The target was a LysM domain-containing protein from Nocardia, possibly just one domain of it.

Target sequence: MALRTAEQTFLPLISRIAKLRQYVDESGLAIQDAKAVGVTAEQLEDTLRGIARKTDVRYGDIPETVRATIAAPAEAGAAVPAPRARLALRTVEQTFLPLVSRFAKLRAYVDEAVLAVADAKAAGVDGEHLEDTLRSIARKNGTSYNDIPAAVRAAISDD

Starting minibinder: MSEKTRRKLIKAEIALNQHFAGNVQGKIEYLEKNEPGAELAIEIYREAYGFALAEIAELRELLQ

Computed backbone of the complex, before any changes:
Amino acid sequence: MALRTAEQTFLPLISRIAKLRQYVDESGLAIQDAKAVGVTAEQLEDTLRGIARKTDVRYGDIPETVRATIAAPAEAGAAVPAPRARLALRTVEQTFLPLVSRFAKLRAYVDEAVLAVADAKAAGVDGEHLEDTLRSIARKNGTSYNDIPAAVRAAISDD
Amino acid sequence: MSEKTRRKLIKAEIALNQHFAGNVQGKIEYLEKNEPGAELAIEIYREAYGFALAEIAELRELLQ
Repeated sequence: MALRTAEQTFLPLISRIAKLRQYVDESGLAIQDAKAVGVTAEQLEDTLRGIARKTDVRYGDIPETVRATIAAPAEAGAAVPAPRARLALRTVEQTFLPLVSRFAKLRAYVDEAVLAVADAKAAGVDGEHLEDTLRSIARKNGTSYNDIPAAVRAAISDD
Repeated sequence: MSEKTRRKLIKAEIALNQHFAGNVQGKIEYLEKNEPGAELAIEIYREAYGFALAEIAELRELLQ
């Protein structure tokens, strides 16, 4: 049985997102400085590799769109990947963390609801009383009963 | 816990992981269609999708 919370399961990805955010922010500034000064592509790459070490990001693991700035002449790599990567990463942070939080709440509901159904069946509890119990379990776990996905609801109720 | 209840719990957890994977896949498809240059976000969501699939595989083995 997997016993980690959903947040613990995704913690390595959450940590990677935070580190990549720092890398993108610092590298974006370095690219703008390089454009203003006119450094060589080799000089820019050395700087970006240094930023990767500083932010604890393995340079080879940086997505190609960010790294494309390095492979091009300094004038070509000045802006496009870093600003879009920064915006996309922030969007992921703002949508991914709530998604993981919702998943954790639903999992807590599933674990408790399956037991409640088993107990109700053993005791001969009618369906209306069982539904009241399931609605209470959803509320306790921070979810709305009506928002439980249909396939999950069916799996819990299946005989 | 009875074996019937344990199997029901595992099946419900599989259903939940399938729902999560579907949501993540939907976000990937949206980004691929509508957001040029979203490769970083797409990679992150693909990793989350992989975690959900791995969990489903582990849960299915517990049903054996």

Every structure and binding change described here came from a model's predictions for each variant, and none was measured.

The first mutant combined L9F, A12L, P36S and L62P, and computed binding fell sharply. The model could not place it reliably. Binder Leu9 had rested against target Met1, Asp111 and Val114, and binder Leu62 against target Met1. Crowding on the first helix or a proline disrupting the second could have been responsible.

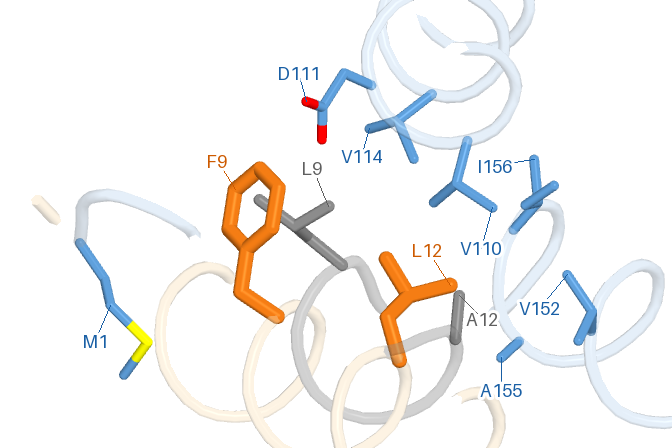
A12L and L9F near target Val110, Asp111 and Val114, with old side chains gray, new ones orange and target residues blue. Throughout, dashed lines are the polar contacts of just the one model drawn; the text follows the consensus of the predictions, so the two can differ.

A12V, L16F, P36V and E47W together were predicted to weaken binding. Binder Val12 sat against target Val114, Ala155 and Ile156, which alanine had only grazed. However, binder Phe16 traded target Val152 for Phe10, and binder Trp47 could not keep the glutamate's salt bridge to target Arg16. Either change might have outweighed the added packing.

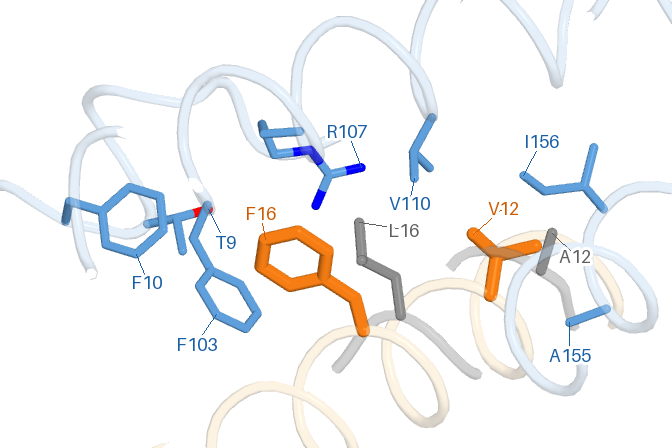
L16F and A12V among target Phe10, Phe103, Arg107 and Ile156.

With L9Y and E13M, computed binding stayed about level. Binder Tyr9 hydrogen-bonded to target Asp111 and reached Leu3 and Val110. Binder Met13 lay against target Arg107 and Val110, removing a negative charge from beside Asp111. These favorable-looking contacts did not explain the flat result, and the starting design remained the current lead.

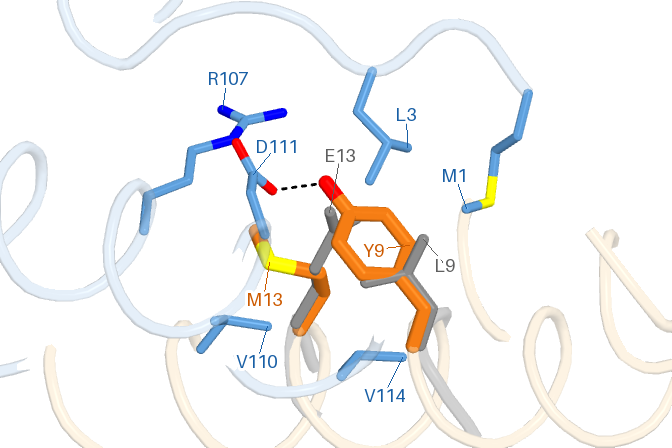
L9Y and E13M beside target Leu3, Arg107, Val110 and Asp111.

The pair T5N and F51S was expected to hurt. Binder Thr5 had packed against target Ala118, which asparagine only brushed. On the second helix, binder Phe51 had covered target Phe10, whereas serine made no lasting contact. Both edits gave up nonpolar packing, the likely cost.

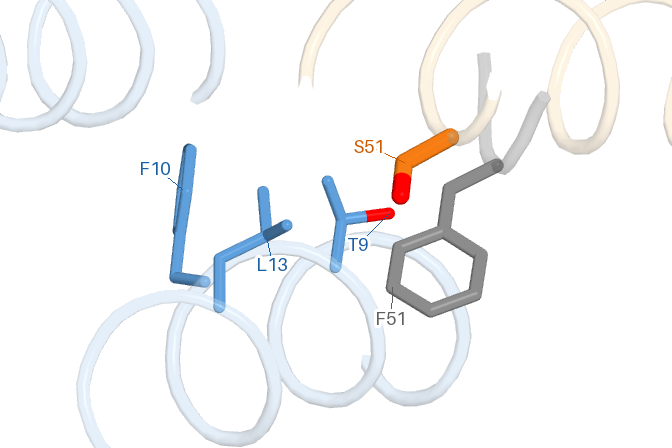
F51S opposite target Thr9, Phe10 and Leu13.

Computed binding went down for E39S with E47W. Binder Ser39 still touched target Thr65, and binder Trp47 spread over target Leu13, Arg16 and Leu20. But the salt bridges from both binder Glu47 and Glu43 to target Arg16 were gone, suggesting that a broad ring was a poor substitute for charge pairing there.

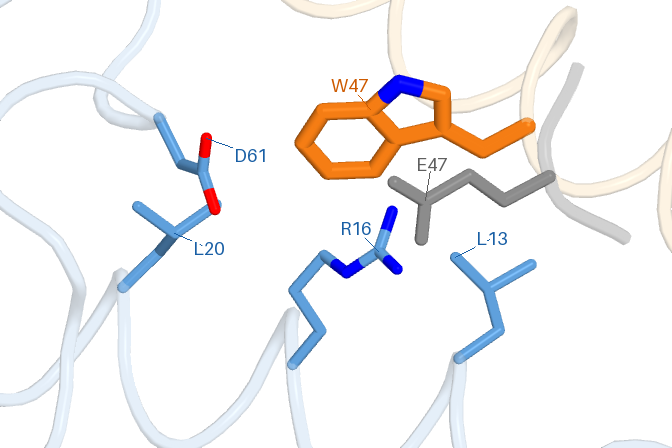
E47W near target Leu13, Arg16 and Leu20.

K8M with L62M left predicted binding essentially unchanged. Binder Met8 gave up the lysine's hydrogen bond to the backbone of target Asp158 and lay along Val114, Val117 and Ile156, perhaps an even trade. Binder Met62 met target Met1 as leucine had.

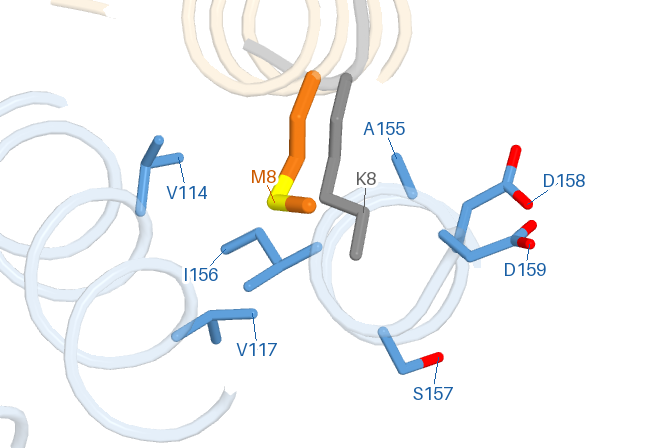
K8M beside target Val114, Val117, Ile156 and Asp158.

The mutant carrying M1G and L16V was predicted to bind more weakly. The binder's Met1 had hardly engaged the target, so suspicion fell on position 16, in the middle of the first helix. Valine there kept target Phe103, Leu106, Arg107 and Val152 and added Val110, so the contacts offered no clear reason. Its shorter, branched side chain may have fitted less well or favored the helix less.

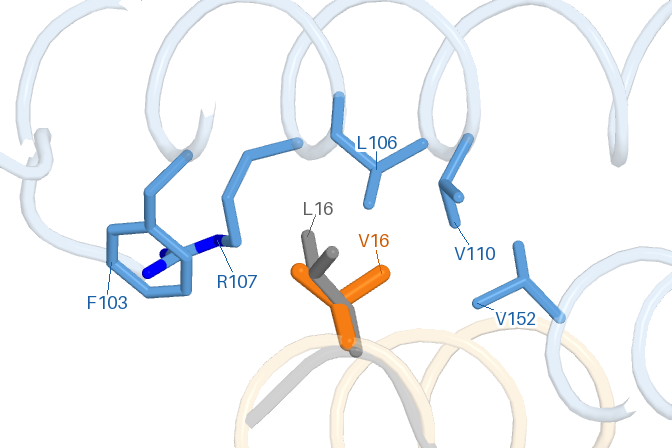
L16V among target Phe103, Leu106, Arg107, Val110 and Val152.

E13F, L40S, A48G and F51A were together expected to hurt badly, and no dependable complex emerged. Binder Leu40 had contacted target Leu89, binder Ala48 target Phe10 and Phe96, and binder Phe51 target Phe10. Stripping so much nonpolar surface from the second helix was a plausible cause, leaving the effect of binder Phe13 unknown.

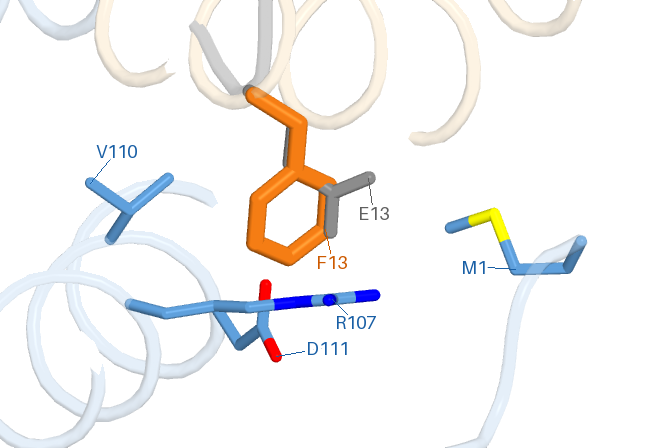
E13F, overlaid on the current lead's pose, near target Arg107, Val110 and Asp111.

For L16G with E55R, computed binding dropped steeply. Binder Gly16 only skimmed the hydrophobic patch that leucine had filled, and glycine also tends to loosen a helix. Binder Arg55, on the second helix, brought a positive charge up against target Arg4. Both probably worked against the interface.

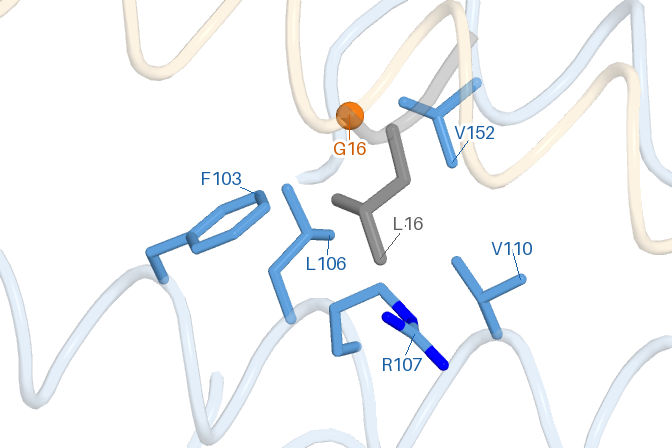
L16G facing target Phe103, Leu106, Arg107 and Val152.

The combination of K8E, A15G, N23S and G37K was predicted to weaken binding greatly. Its position on the target was uncertain. Binder Lys8 had bonded to the backbone of target Asp158, so glutamate may have been repelled by that acidic tail. Binder Ala15 had rested on target Val152, while binder positions 23 and 37 had contributed little contact.

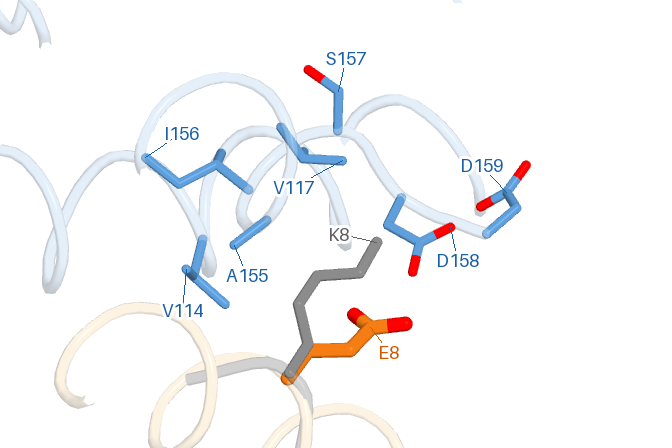
K8E, overlaid on the current lead's pose, near target Ile156, Asp158 and Asp159.

A12L with L40I lowered computed binding. Binder Leu12 pressed against target Val110, Ala155 and Ile156, and binder Ile40 added target Val66, Ala85 and Ala88 to Leu89. Meanwhile binder Ala15 left target Val152, and binder Glu43 lost its bridge to target Arg16. The new packing may have nudged both helices away from a better fit.

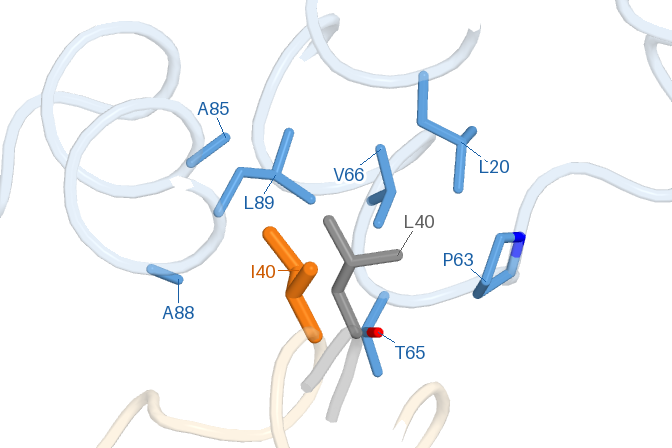
L40I among target Val66, Ala85, Ala88 and Leu89.

Next came L16Q with E43R, predicted to bind far more weakly. The model found no trustworthy arrangement. One edit put a polar amide where binder Leu16 had met hydrophobic residues, and the other turned an acidic partner of target Arg16 into a like charge. Either could have been enough.

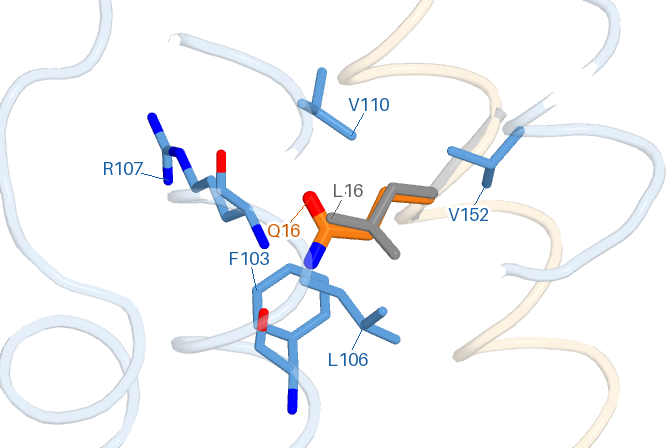
L16Q, overlaid on the current lead's pose, near target Phe103, Leu106 and Val152.

K11M alone made no appreciable difference to computed binding. Lysine and methionine both merely grazed target Ala155, so this first-helix position seemed to lie outside the working interface.

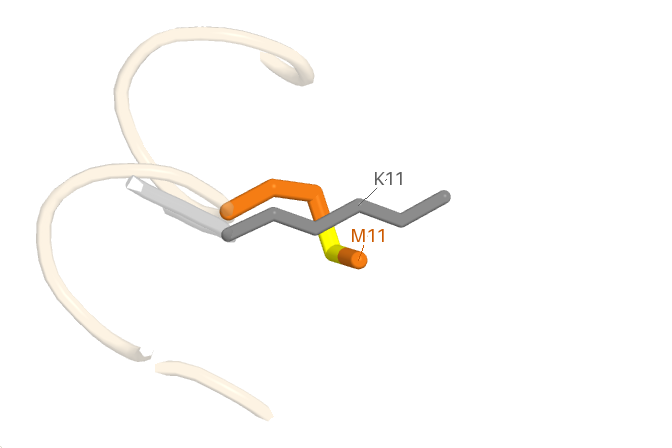
K11M, with no target residue close enough to be drawn.

The single edit E13R was predicted to strengthen binding. Binder Glu13 had sat unfavorably near target Asp111. Arginine formed a salt bridge with that aspartate, hydrogen-bonded to the backbone of target Arg4 and lay against Leu3 and Arg107, despite the latter's like charge. Binder Asn17 also gained a hydrogen bond to target Arg107. Since the earlier mutant with an uncharged methionine here had made no headway, the new polar bonds probably mattered beyond relieving repulsion. E13R was carried forward in the current lead.

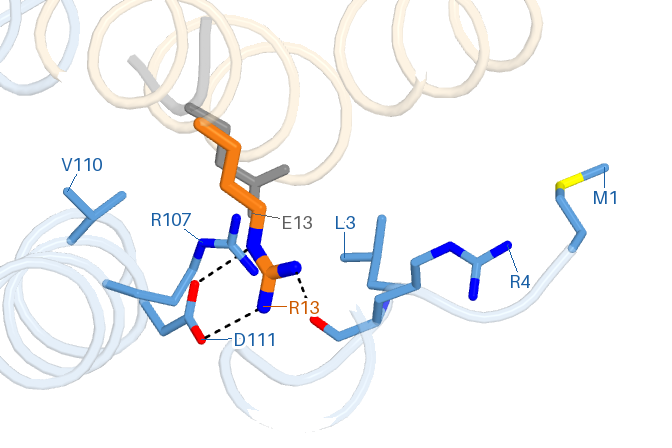
E13R among target Leu3, Arg4, Arg107 and Asp111.

On that background, L62M left computed binding much as it was. Near the end of the second helix, binder Met62 kept target Met1 and reached Leu3, apparently just exchanging one adequate hydrophobic side chain for another. It was not kept.

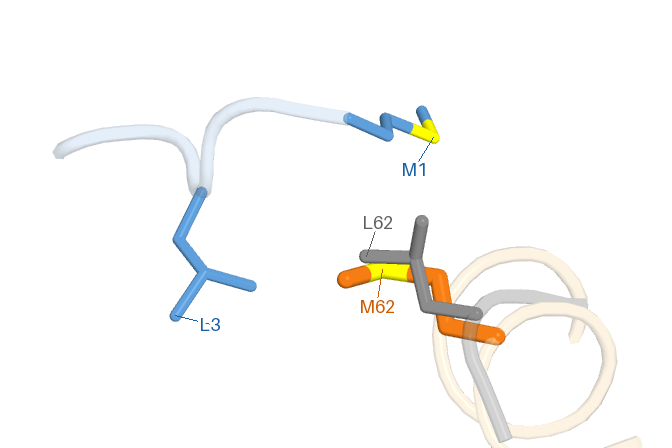
L62M beside target Met1 and Leu3.

With L59F and L62F, computed binding went up. Binder Phe62 stayed against target Met1, and binder Phe59 only brushed target Leu3 and Arg107, so their own contacts explained little. Elsewhere, binder Ile10 reached target Met1 and binder Glu55 formed a salt bridge with target Arg4. The rings may have settled this end of the binder against the target's N-terminus. Both edits joined the current lead.

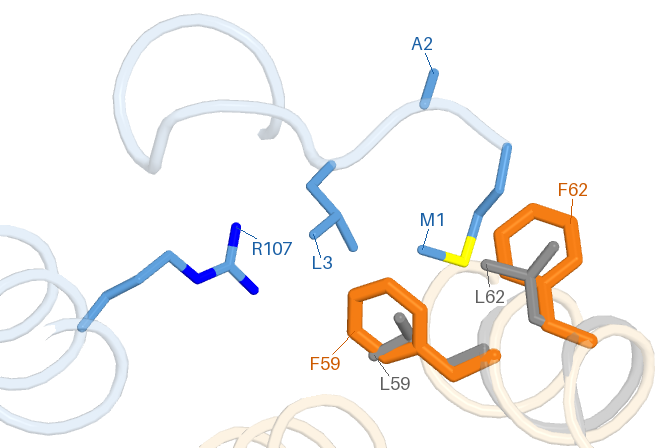
L62F and L59F near target Met1, Leu3 and Arg107.

R6K, K8H, F20M and V24F together were expected to help. Binder Val24 had scarcely reached target Leu99, whereas Phe24 packed against target Phe10, Phe96, Leu99 and Phe103. A helical turn away, binder Met20 kept target Phe10 and Phe103, perhaps making room for that ring. Binder His8 hydrogen-bonded to the backbone of target Ala155 and Ile156 and removed the lysine's repulsion with target Lys121. Binder Lys6 lost the arginine's contact with target Met1. Fuller coverage of the aromatic patch was an attractive explanation, but no edit was isolated, and all four were carried forward.

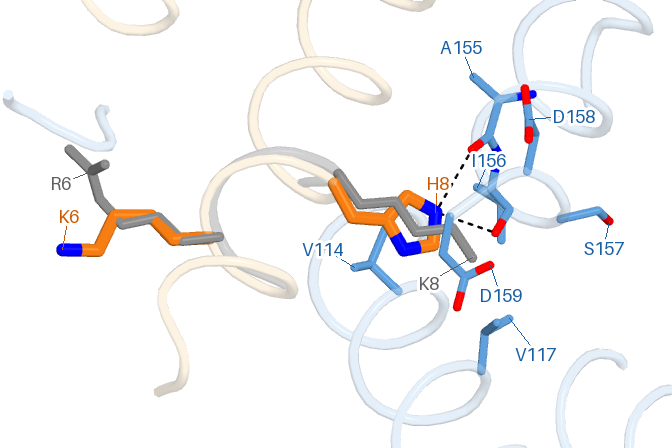
K8H and R6K, with target Val114, Val117, Ala155 and Ile156 drawn.

A12Y with E47K sent computed binding far down, and the complex could no longer be modelled with confidence. Binder Ala12 had sat against target Ala155, probably with little room for tyrosine. Binder Lys47 put a positive charge where glutamate had paired with target Arg16. Neither edit was kept.

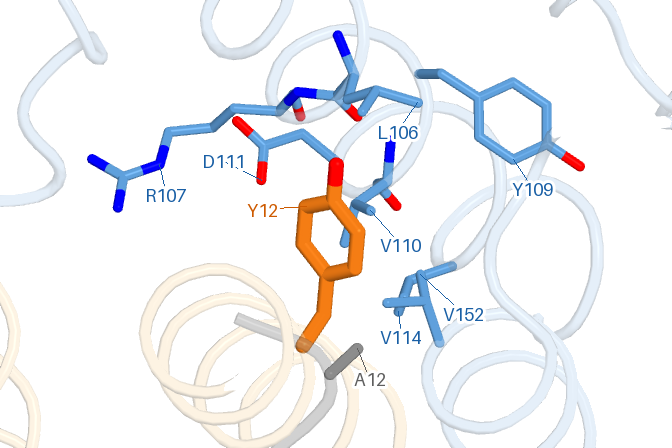
A12Y, overlaid on the current lead's pose, near target Val110, Val114 and Val152.

The best design overall therefore carried R6K, K8H, E13R, F20M, V24F, L59F and L62F. It had a confidently modelled interface and was predicted to bind far more tightly than the start.

Final minibinder: MSEKTKRHLIKARIALNQHMAGNFQGKIEYLEKNEPGAELAIEIYREAYGFALAEIAEFREFLQ

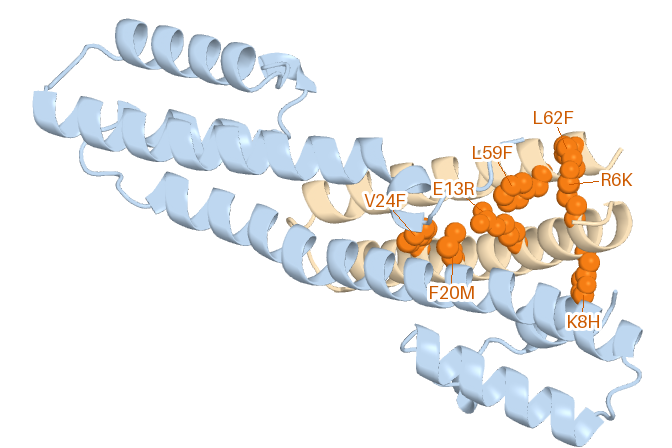
The final complex, with the target pale blue, the binder pale orange and side chains differing from the start as orange spheres.

Taken together, the predictions favored a hydrophobic center with matched charges around it. On the binder's first helix, that meant leucine at 16 against target Leu106, Val110 and Val152, with methionine at 20 and phenylalanine at 24 over the patch around target Phe10 and Phe103. Histidine at binder position 8 suited the target's C-terminal backbone. On the second helix, binder Leu40, Ile44, Tyr45, Ala48 and Phe51 covered target Leu89, Val92, Phe96 and Phe10, while the phenylalanines at 59 and 62 met target Met1.

Among the charges, the clearest predicted preference was for arginine at binder position 13, opposite target Asp111. The best design also kept glutamates at 43 and 47 for target Arg16, and at 55 and 58 for target Arg4. The predictions argued against enlarging binder Ala12, replacing Leu16, shrinking Phe51, removing the acid at 47 or facing the target's arginines with positive charges at 43, 47 or 55, although each of those warnings came from mutants with several edits.